Mutating a nanobody against Group-specific protein

The target is Group-specific protein, and the binder is a 125-residue nanobody.

Target sequence: MIIVDGSWTFDTDLMIQYAEKDERTSYERDMLNQFRKYSYWRYCQIRDCVNPRKCKRLKLNDVRERLEEEEENLIFTTDILKISNEEVFFILDFIETYFELVS

Starting nanobody: QVQLQESGGGLVQAGGSLRLSCAASGRTLGLRAVGWFRQAPGKEREFVATIKWYIGVTYYTDSVKGRFTISRDNAKNTVYLQMNSLKPDDTAVYYCAASTVPVRGYLSEDEVSYWGQGTQVTVSS

This is the structural model for those sequences.
């Protein structure tokens, strides 16, 4: 999947390859760091879409459950953010797998 | 509800290849991982391979590494198991399995939410 958002362009297959490496070049590390910033920014937007009561203890798995259990949450989130179902769940799974997100 | 439909099993000579397919239908948004288990006659069912549904990261049991490749076609909600360099020891019923719970690496049976009916793979010497 190719993500284009303003000046940002990410190849998600490359992001997986870079995240799986034991040793990364300076370029690969920089691209993965940029994707980390983008992913976290999108995660916060997704979280806000399913957190109208602004619960401060809403963890990533809670966000995912709200999107999976009620189709209306996913429809609202994707409509508001103008991103696909695939991108929403890719971001959640990528953060959970490769970035140590505690909240 | 998710339904899993396997296909592609059959009889093949040792050293040959087969490609198994697992088509997922229904409420697939909640899937976390899809994979394959196999059960040889008189043995316990064992993990073969898994792919994380959205990010495409793969895990294999040691005995199939380098010979089997799991992949996903996003447009068709289908997972494939390409089995190369088949050995008589690979003879088993192969089950597609899907999980709706977090999976760290290998998929365990208690993490499986949905099973396919199984497809027979027979490798002759």
């Amino acid at each position: 999947m190719i993500i284009v958002d303003g000046s940002w362009t990410f190849d998600t297959d490359l992001m997986i390859q870079y995240a799986e490496k034991d040793e990364r070049t300076s370029y690969e590390r920089d691209m993965l760091n940029q994707f980390r910033k983008y992913s976290y920014w999108r995660y916060c937007q997704i979280r806000d879409c399913v957190n109208p009561r602004k619960c401060k203890r809403l963890k990533l798995n809670d966000v995912r459950e709200r999107l999976e259990e009620e189709e209306e949450n996913l429809i609202f989130t994707t409509d508001i953010l103008k991103i696909s179902n695939e991108e929403v769940f890719f971001i959640l799974d990528f953060i959970e797998t490769y970035f140590e997100l505690v909240s | 509800q998710v339904q899993l439909q396997e296909s592609g099993g059959g009889l093949v000579q040792a050293g040959g290849s087969l490609r198994l397919s697992c088509a997922a239908s229904g409420r697939t948004l909640g899937l976390r991982a899809v994979g394959w288990f196999r059960q040889a006659p008189g043995k316990e069912r064992e993990f073969v391979a898994t792919i994380k549904w959205y990010i495409g990261v793969t895990y294999y049991t040691d005995s199939v590494k380098g010979r089997f490749t799991i992949s996903r076609d996003n447009a068709k909600n289908t997972v494939y198991l390409q089995m190369n360099s088949l050995k008589p020891d690979d003879t088993a019923v192969y089950y597609c399995a899907a999980s709706t719970v977090p999976v760290r690496g290998y998929l365990s049976e208690d993490e499986v939410s949905y099973w396919g009916q199984g497809t027979q793979v027979t490798v002759s010497s």

Residues are numbered sequentially along each chain, not by an antibody scheme. The site lies on target helices, where hydrophobic Ile16, Phe89, Phe90 and Phe94 mix with polar Thr97, basic Arg64 and acidic Glu68, Glu86, Asp93 and Glu96. Every structure and outcome here is computed, and nothing comes from a binding measurement. Each candidate carries mutations in the nanobody and is compared with the parent sequence, the best design up to that point.

1. Binder Gly30, in CDR1, only grazes target Glu68. Would G30I count as an affinity-maturing mutation? Result: Yes, predicted affinity improves, and G30I enters the parent sequence. Ile30 also just brushes Glu68, so the contacts do not explain the gain. Replacing flexible glycine with a branched residue may steady the loop.

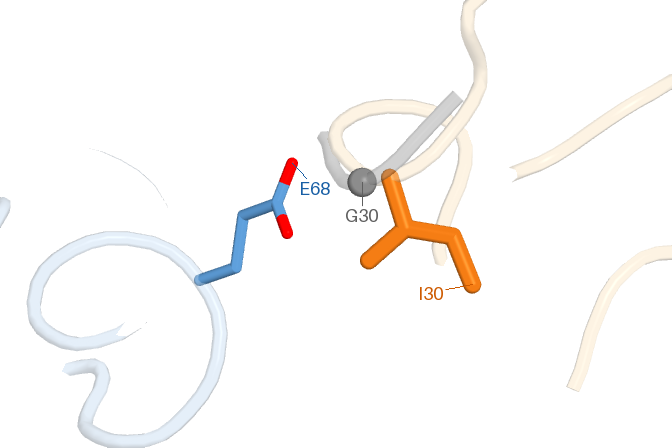
G30I beside target Glu68, with the old residue in gray, the new one in orange and the target in blue. Each close-up shows one of several predicted models, with close polar atoms joined by dashes; the text counts only contacts that most of the models share.

2. Binder Val57, in CDR2, rests against target Ile16 and Tyr98. Is V57Y likely to make the nanobody stickier? Result: No, it is predicted to be far less sticky. No reliable binding arrangement emerges, perhaps because a tyrosine ring needs more room than this spot offers.

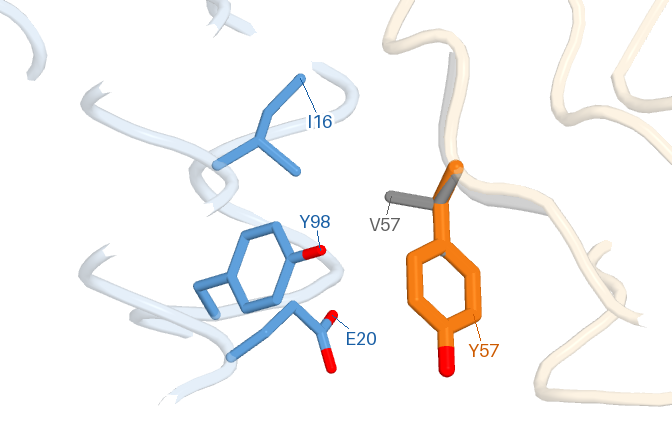
V57Y with target Ile16, Glu20 and Tyr98.

3. Binder Ile55, in CDR2, nestles among target Ile16, Phe90, Asp93, Phe94 and Thr97. Would the I55F variant bind more weakly than the parent sequence, or more strongly? Result: Much more weakly, the prediction says. The nanobody cannot be placed with confidence. Phenylalanine is hydrophobic too, so the likely trouble is fitting its larger, rigid ring into this pocket.

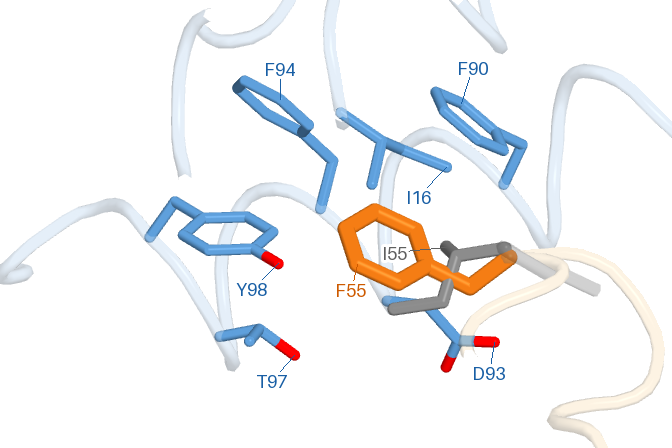
I55F among target Ile16, Phe90, Asp93, Phe94 and Thr97.

4. Binder Ile30 lightly touches target Glu68. Suppose I30S is swapped in: would that be an upgrade for binding? Result: No, it is a predicted downgrade, and isoleucine stays. Ser30 makes only glancing contact with target Arg64 and Glu68. Isoleucine outperforms both glycine and serine, which suggests that some bulk or branching helps here.

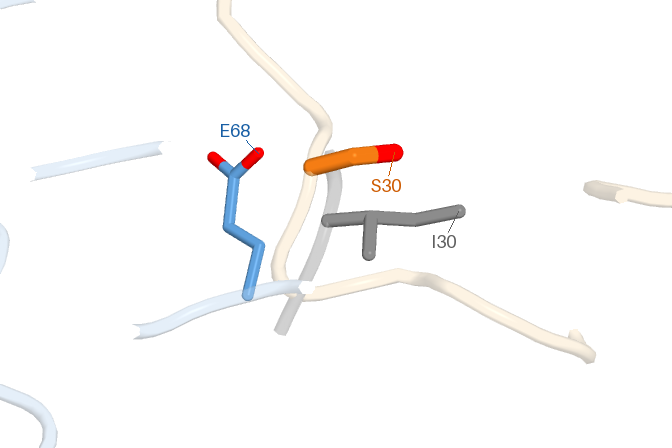
I30S next to target Glu68.

5. Binder Tyr54, in CDR2, lies against target Phe89. Does Y54G raise, lower or preserve binding? Result: It sharply lowers predicted binding, leaving no dependable model of the complex. Glycine removes the aromatic surface that covers Phe89 and probably loosens the loop as well.

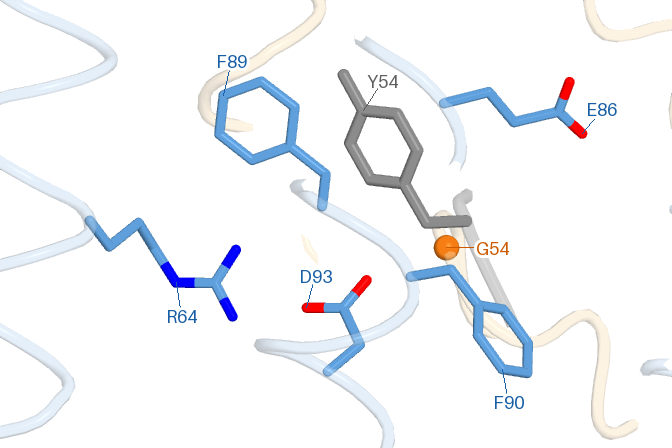
Y54G with target Glu86, Phe89, Phe90 and Asp93.

6. Binder Leu31, in CDR1, skims target Arg64, Ile55 fills the pocket by target Phe90 and Phe94, and binder Arg104, in CDR3, has no lasting contact. Would L31V, I55V and R104G together mature affinity? Result: No, computed affinity erodes badly, and the binding arrangement is uncertain. Valine may underfill the pocket, but the three effects cannot be separated.

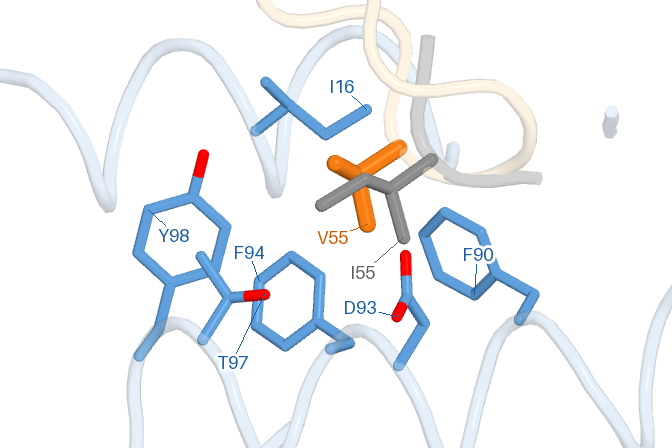
I55V among target Ile16, Phe90, Phe94 and Thr97.

7. Binder Leu29, in CDR1, and Tyr54 both lean on target Phe89, while binder Lys52, in CDR2, just reaches target Thr97. Are L29R, K52S and Y54I likely to make the nanobody stickier? Result: No, it is expected to be much less sticky. No convincing complex forms in the prediction. Changing two partners of Phe89 at once is a plausible cause, though K52S may contribute.

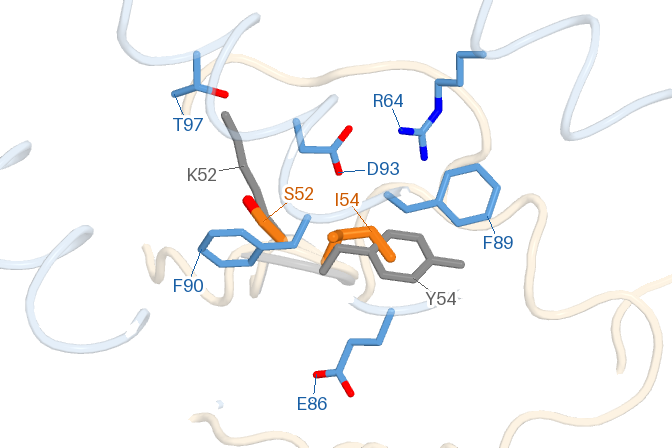
Y54I and K52S overlaid on the parent's pose, near target Phe89, Phe90 and Thr97.

8. Binder Arg32, in CDR1, forms a salt bridge with target Glu96 and presses against target Arg64 despite their shared positive charge. Binder Leu29 and Lys52 sit as before. Would a variant with L29Q, R32L and K52N bind more weakly or more strongly? Result: Far more weakly, by prediction, with no trustworthy placement. Leucine cannot make the salt bridge and glutamine is a more polar partner for target Phe89, so several losses may add up.

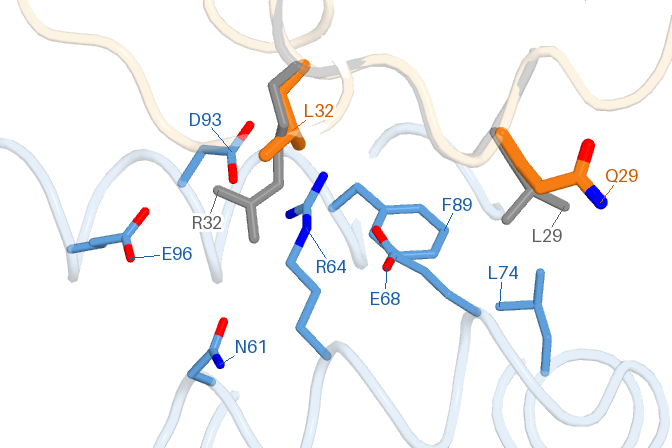
R32L and L29Q overlaid on the parent's pose, near target Arg64, Phe89 and Glu96.

9. Binder Val101, Pro102 and Tyr106, all in CDR3, make no consistent contact with the target. Suppose V101T, P102F and Y106P go in together: is that an upgrade? Result: Yes, a predicted upgrade, and all three are carried forward. Phe102 settles against target Glu96 and Thr97, and binder Arg104 gains a hydrogen bond to the Thr97 backbone. Thr101 and Pro106 find no steady partner. The added aromatic surface is a likely contributor, but any of the three could help by reshaping the loop.

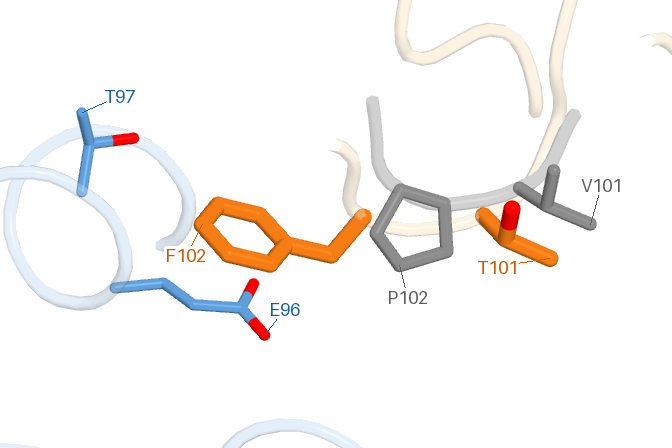
P102F and V101T with target Glu96 and Thr97.

10. Binder Arg32 still pairs with target Glu96 beside target Arg64. Does R32N raise, lower or preserve binding? Result: It greatly lowers modelled binding. Asn32 hydrogen-bonds to target Asp93, and binder Arg104 to the Glu96 backbone, but the salt bridge is gone. Binder Leu29 also loses target Glu68 and Phe89, and binder Val57 loses target Ile16. Arginine's reach and charge appear to be worth more than any relief from repulsion by Arg64.

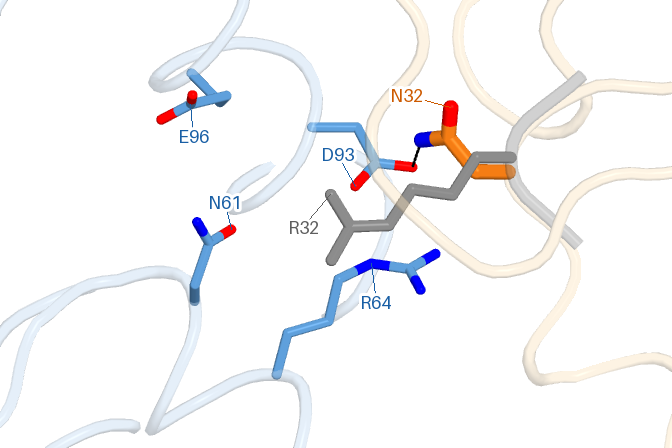
R32N with target Asn61, Arg64, Asp93 and Glu96.

11. Binder Leu29 contacts target Glu68 and Phe89, binder Val57 meets target Ile16 and Glu20, and binder Phe102 covers target Glu96 and Thr97. Would L29E, V57I and F102Y be affinity-maturing? Result: No, predicted affinity falls steeply. Glu29 lands near the like charge of target Glu71, and Ile57 rests on target Tyr98. Tyr102 lies against target Asp93 and Glu96 and hydrogen-bonds to Thr97. Binder Arg32 trades its Glu96 salt bridge for one with Glu68 and touches Phe89, while Arg72, in the binder's framework, loses its bridge to target Glu86. Repulsion at Glu29 may drive this rearrangement, although it is not tested alone.

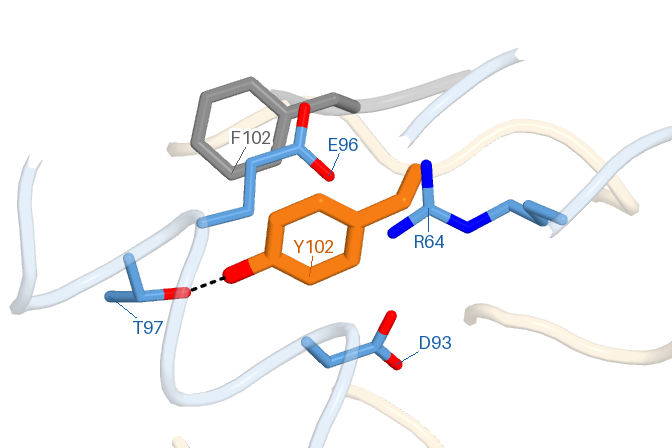
F102Y with target Arg64, Asp93, Glu96 and Thr97.

12. In the parent sequence, Leu29 sits against target Glu68 and Phe89. Is L29P likely to make the nanobody stickier? Result: No, far less sticky is the prediction. Pro29 merely grazes target Leu74, Asn85 and Phe89. Binder Ile55 also slips from target Thr97, and binder Val57 from target Ile16. Proline's short reach and constrained backbone may alter how the whole nanobody sits.

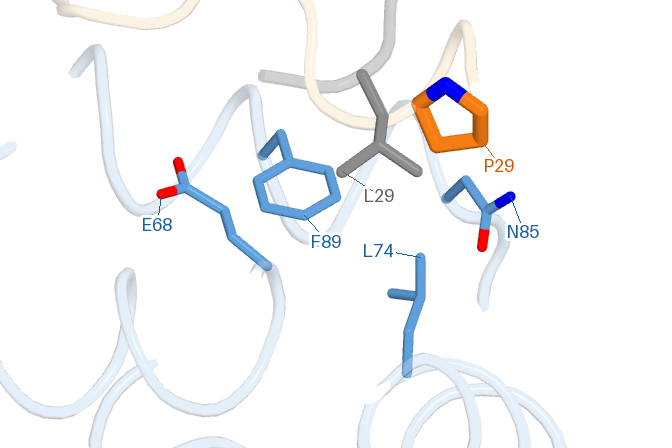
L29P with target Glu68, Leu74, Asn85 and Phe89.

13. Binder Ile55 remains surrounded by target Ile16, Phe90, Asp93, Phe94 and Thr97. Would the I55L variant bind more weakly or more strongly? Result: Much more strongly, by prediction, and I55L joins the parent sequence. Leu55 touches the same residues, so its partners alone do not explain the gain. Leucine matches isoleucine in size but branches farther from the backbone, which may fit the pocket better without the bulk of phenylalanine.

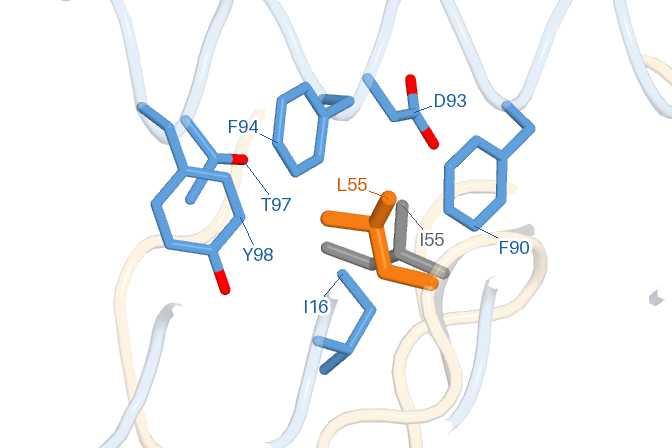
I55L among target Ile16, Phe90, Asp93, Phe94 and Thr97.

14. Binder Ile30 now rests on target Glu68, binder Arg32 bridges to both target Asp93 and Glu96, and binder Arg104 brushes target Thr97. Suppose I30R, R32Y and R104Y are swapped in: would that be an upgrade? Result: No, a large predicted downgrade. Arg30 lies along target Glu68 and Phe89, Tyr32 meets Asp93, and Tyr104 skims Thr97. Binder Arg27 loses its hydrogen bond to the Glu68 backbone, and binder Leu29 leaves Glu68 and Phe89. Arg30 may displace Leu29, and the missing salt bridges probably add to the cost.

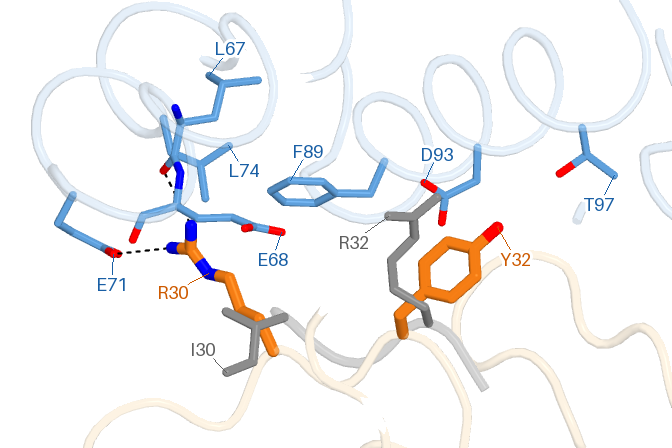
R32Y and I30R with target Glu68, Phe89 and Asp93.

15. Binder Tyr54 spans target Glu86, Phe89 and Phe90, binder Arg32 holds its salt bridges, and binder Phe102 covers target Glu96 and Thr97. Do R32Y, Y54E and F102Y raise, lower or preserve binding? Result: They lower computed binding severely, and the nanobody has no clear placement. Removing a positive charge and adding a negative one probably suits this acidic site poorly, but no single mutation can be blamed.

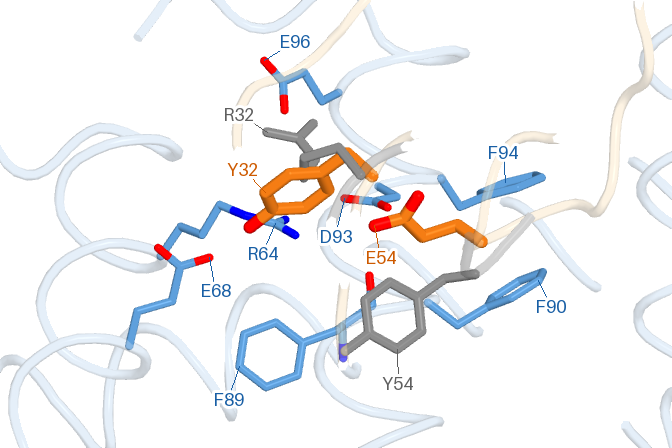
R32Y and Y54E overlaid on the parent's pose, near target Phe89, Phe90, Asp93 and Glu96.

16. Binder Leu29 still lies against target Glu68 and Phe89. Would L29G be an affinity-maturing mutation? Result: No, it erodes predicted affinity heavily. Gly29 scarcely reaches Phe89, and binder Phe102 loses contact with target Thr97. As with proline, the likely problem is too little hydrophobic side chain to cover Phe89.

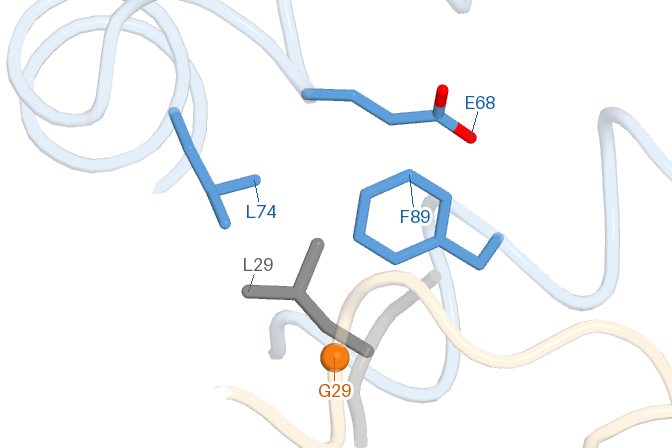
L29G with target Glu68, Leu74 and Phe89.

The best design is candidate 13, which carries G30I, I55L, V101T, P102F and Y106P and is predicted to bind far better than the starting nanobody.

Final sequence: QVQLQESGGGLVQAGGSLRLSCAASGRTLILRAVGWFRQAPGKEREFVATIKWYLGVTYYTDSVKGRFTISRDNAKNTVYLQMNSLKPDDTAVYYCAASTTFVRGPLSEDEVSYWGQGTQVTVSS

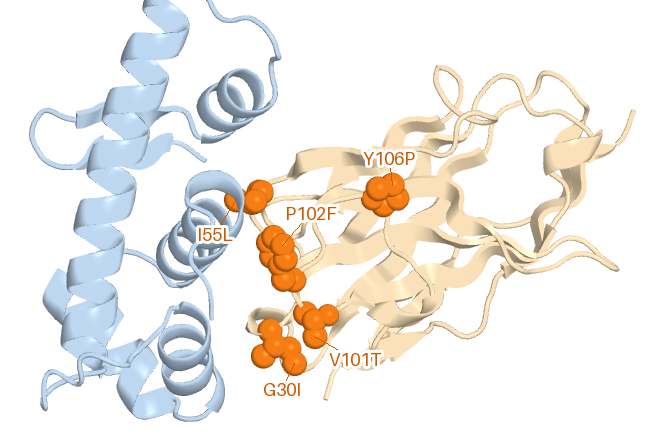
The whole final complex, with the target in pale blue, the binder in pale orange and side chains that differ from the start as orange spheres.

Against this target, the predictions favor closely fitted hydrophobic side chains. On the binder, that means leucine at 55 for the pocket by target Phe90 and Phe94, Leu29 and aromatic Tyr54 against target Phe89, and compact Val57 nearby. They also favor branched Ile30 beside target Glu68, and a CDR3 that lays Phe102 over target Glu96 and Thr97, a benefit seen only together with Thr101 and Pro106.

Around that core, the predictions favor binder arginines: Arg32 pairs with target Asp93 and Glu96, Arg72 with target Glu86, and Arg27 hydrogen-bonds to the backbone of target Glu68, though only Arg32 is tested by mutation. They disfavor phenylalanine at binder position 55, tyrosine at 57, glycine at 29 or 54, proline at 29, serine at 30 and loss of the positive charge at 32. Acidic residues at 29 or 54 also look worth avoiding, although that evidence comes only from combined mutations.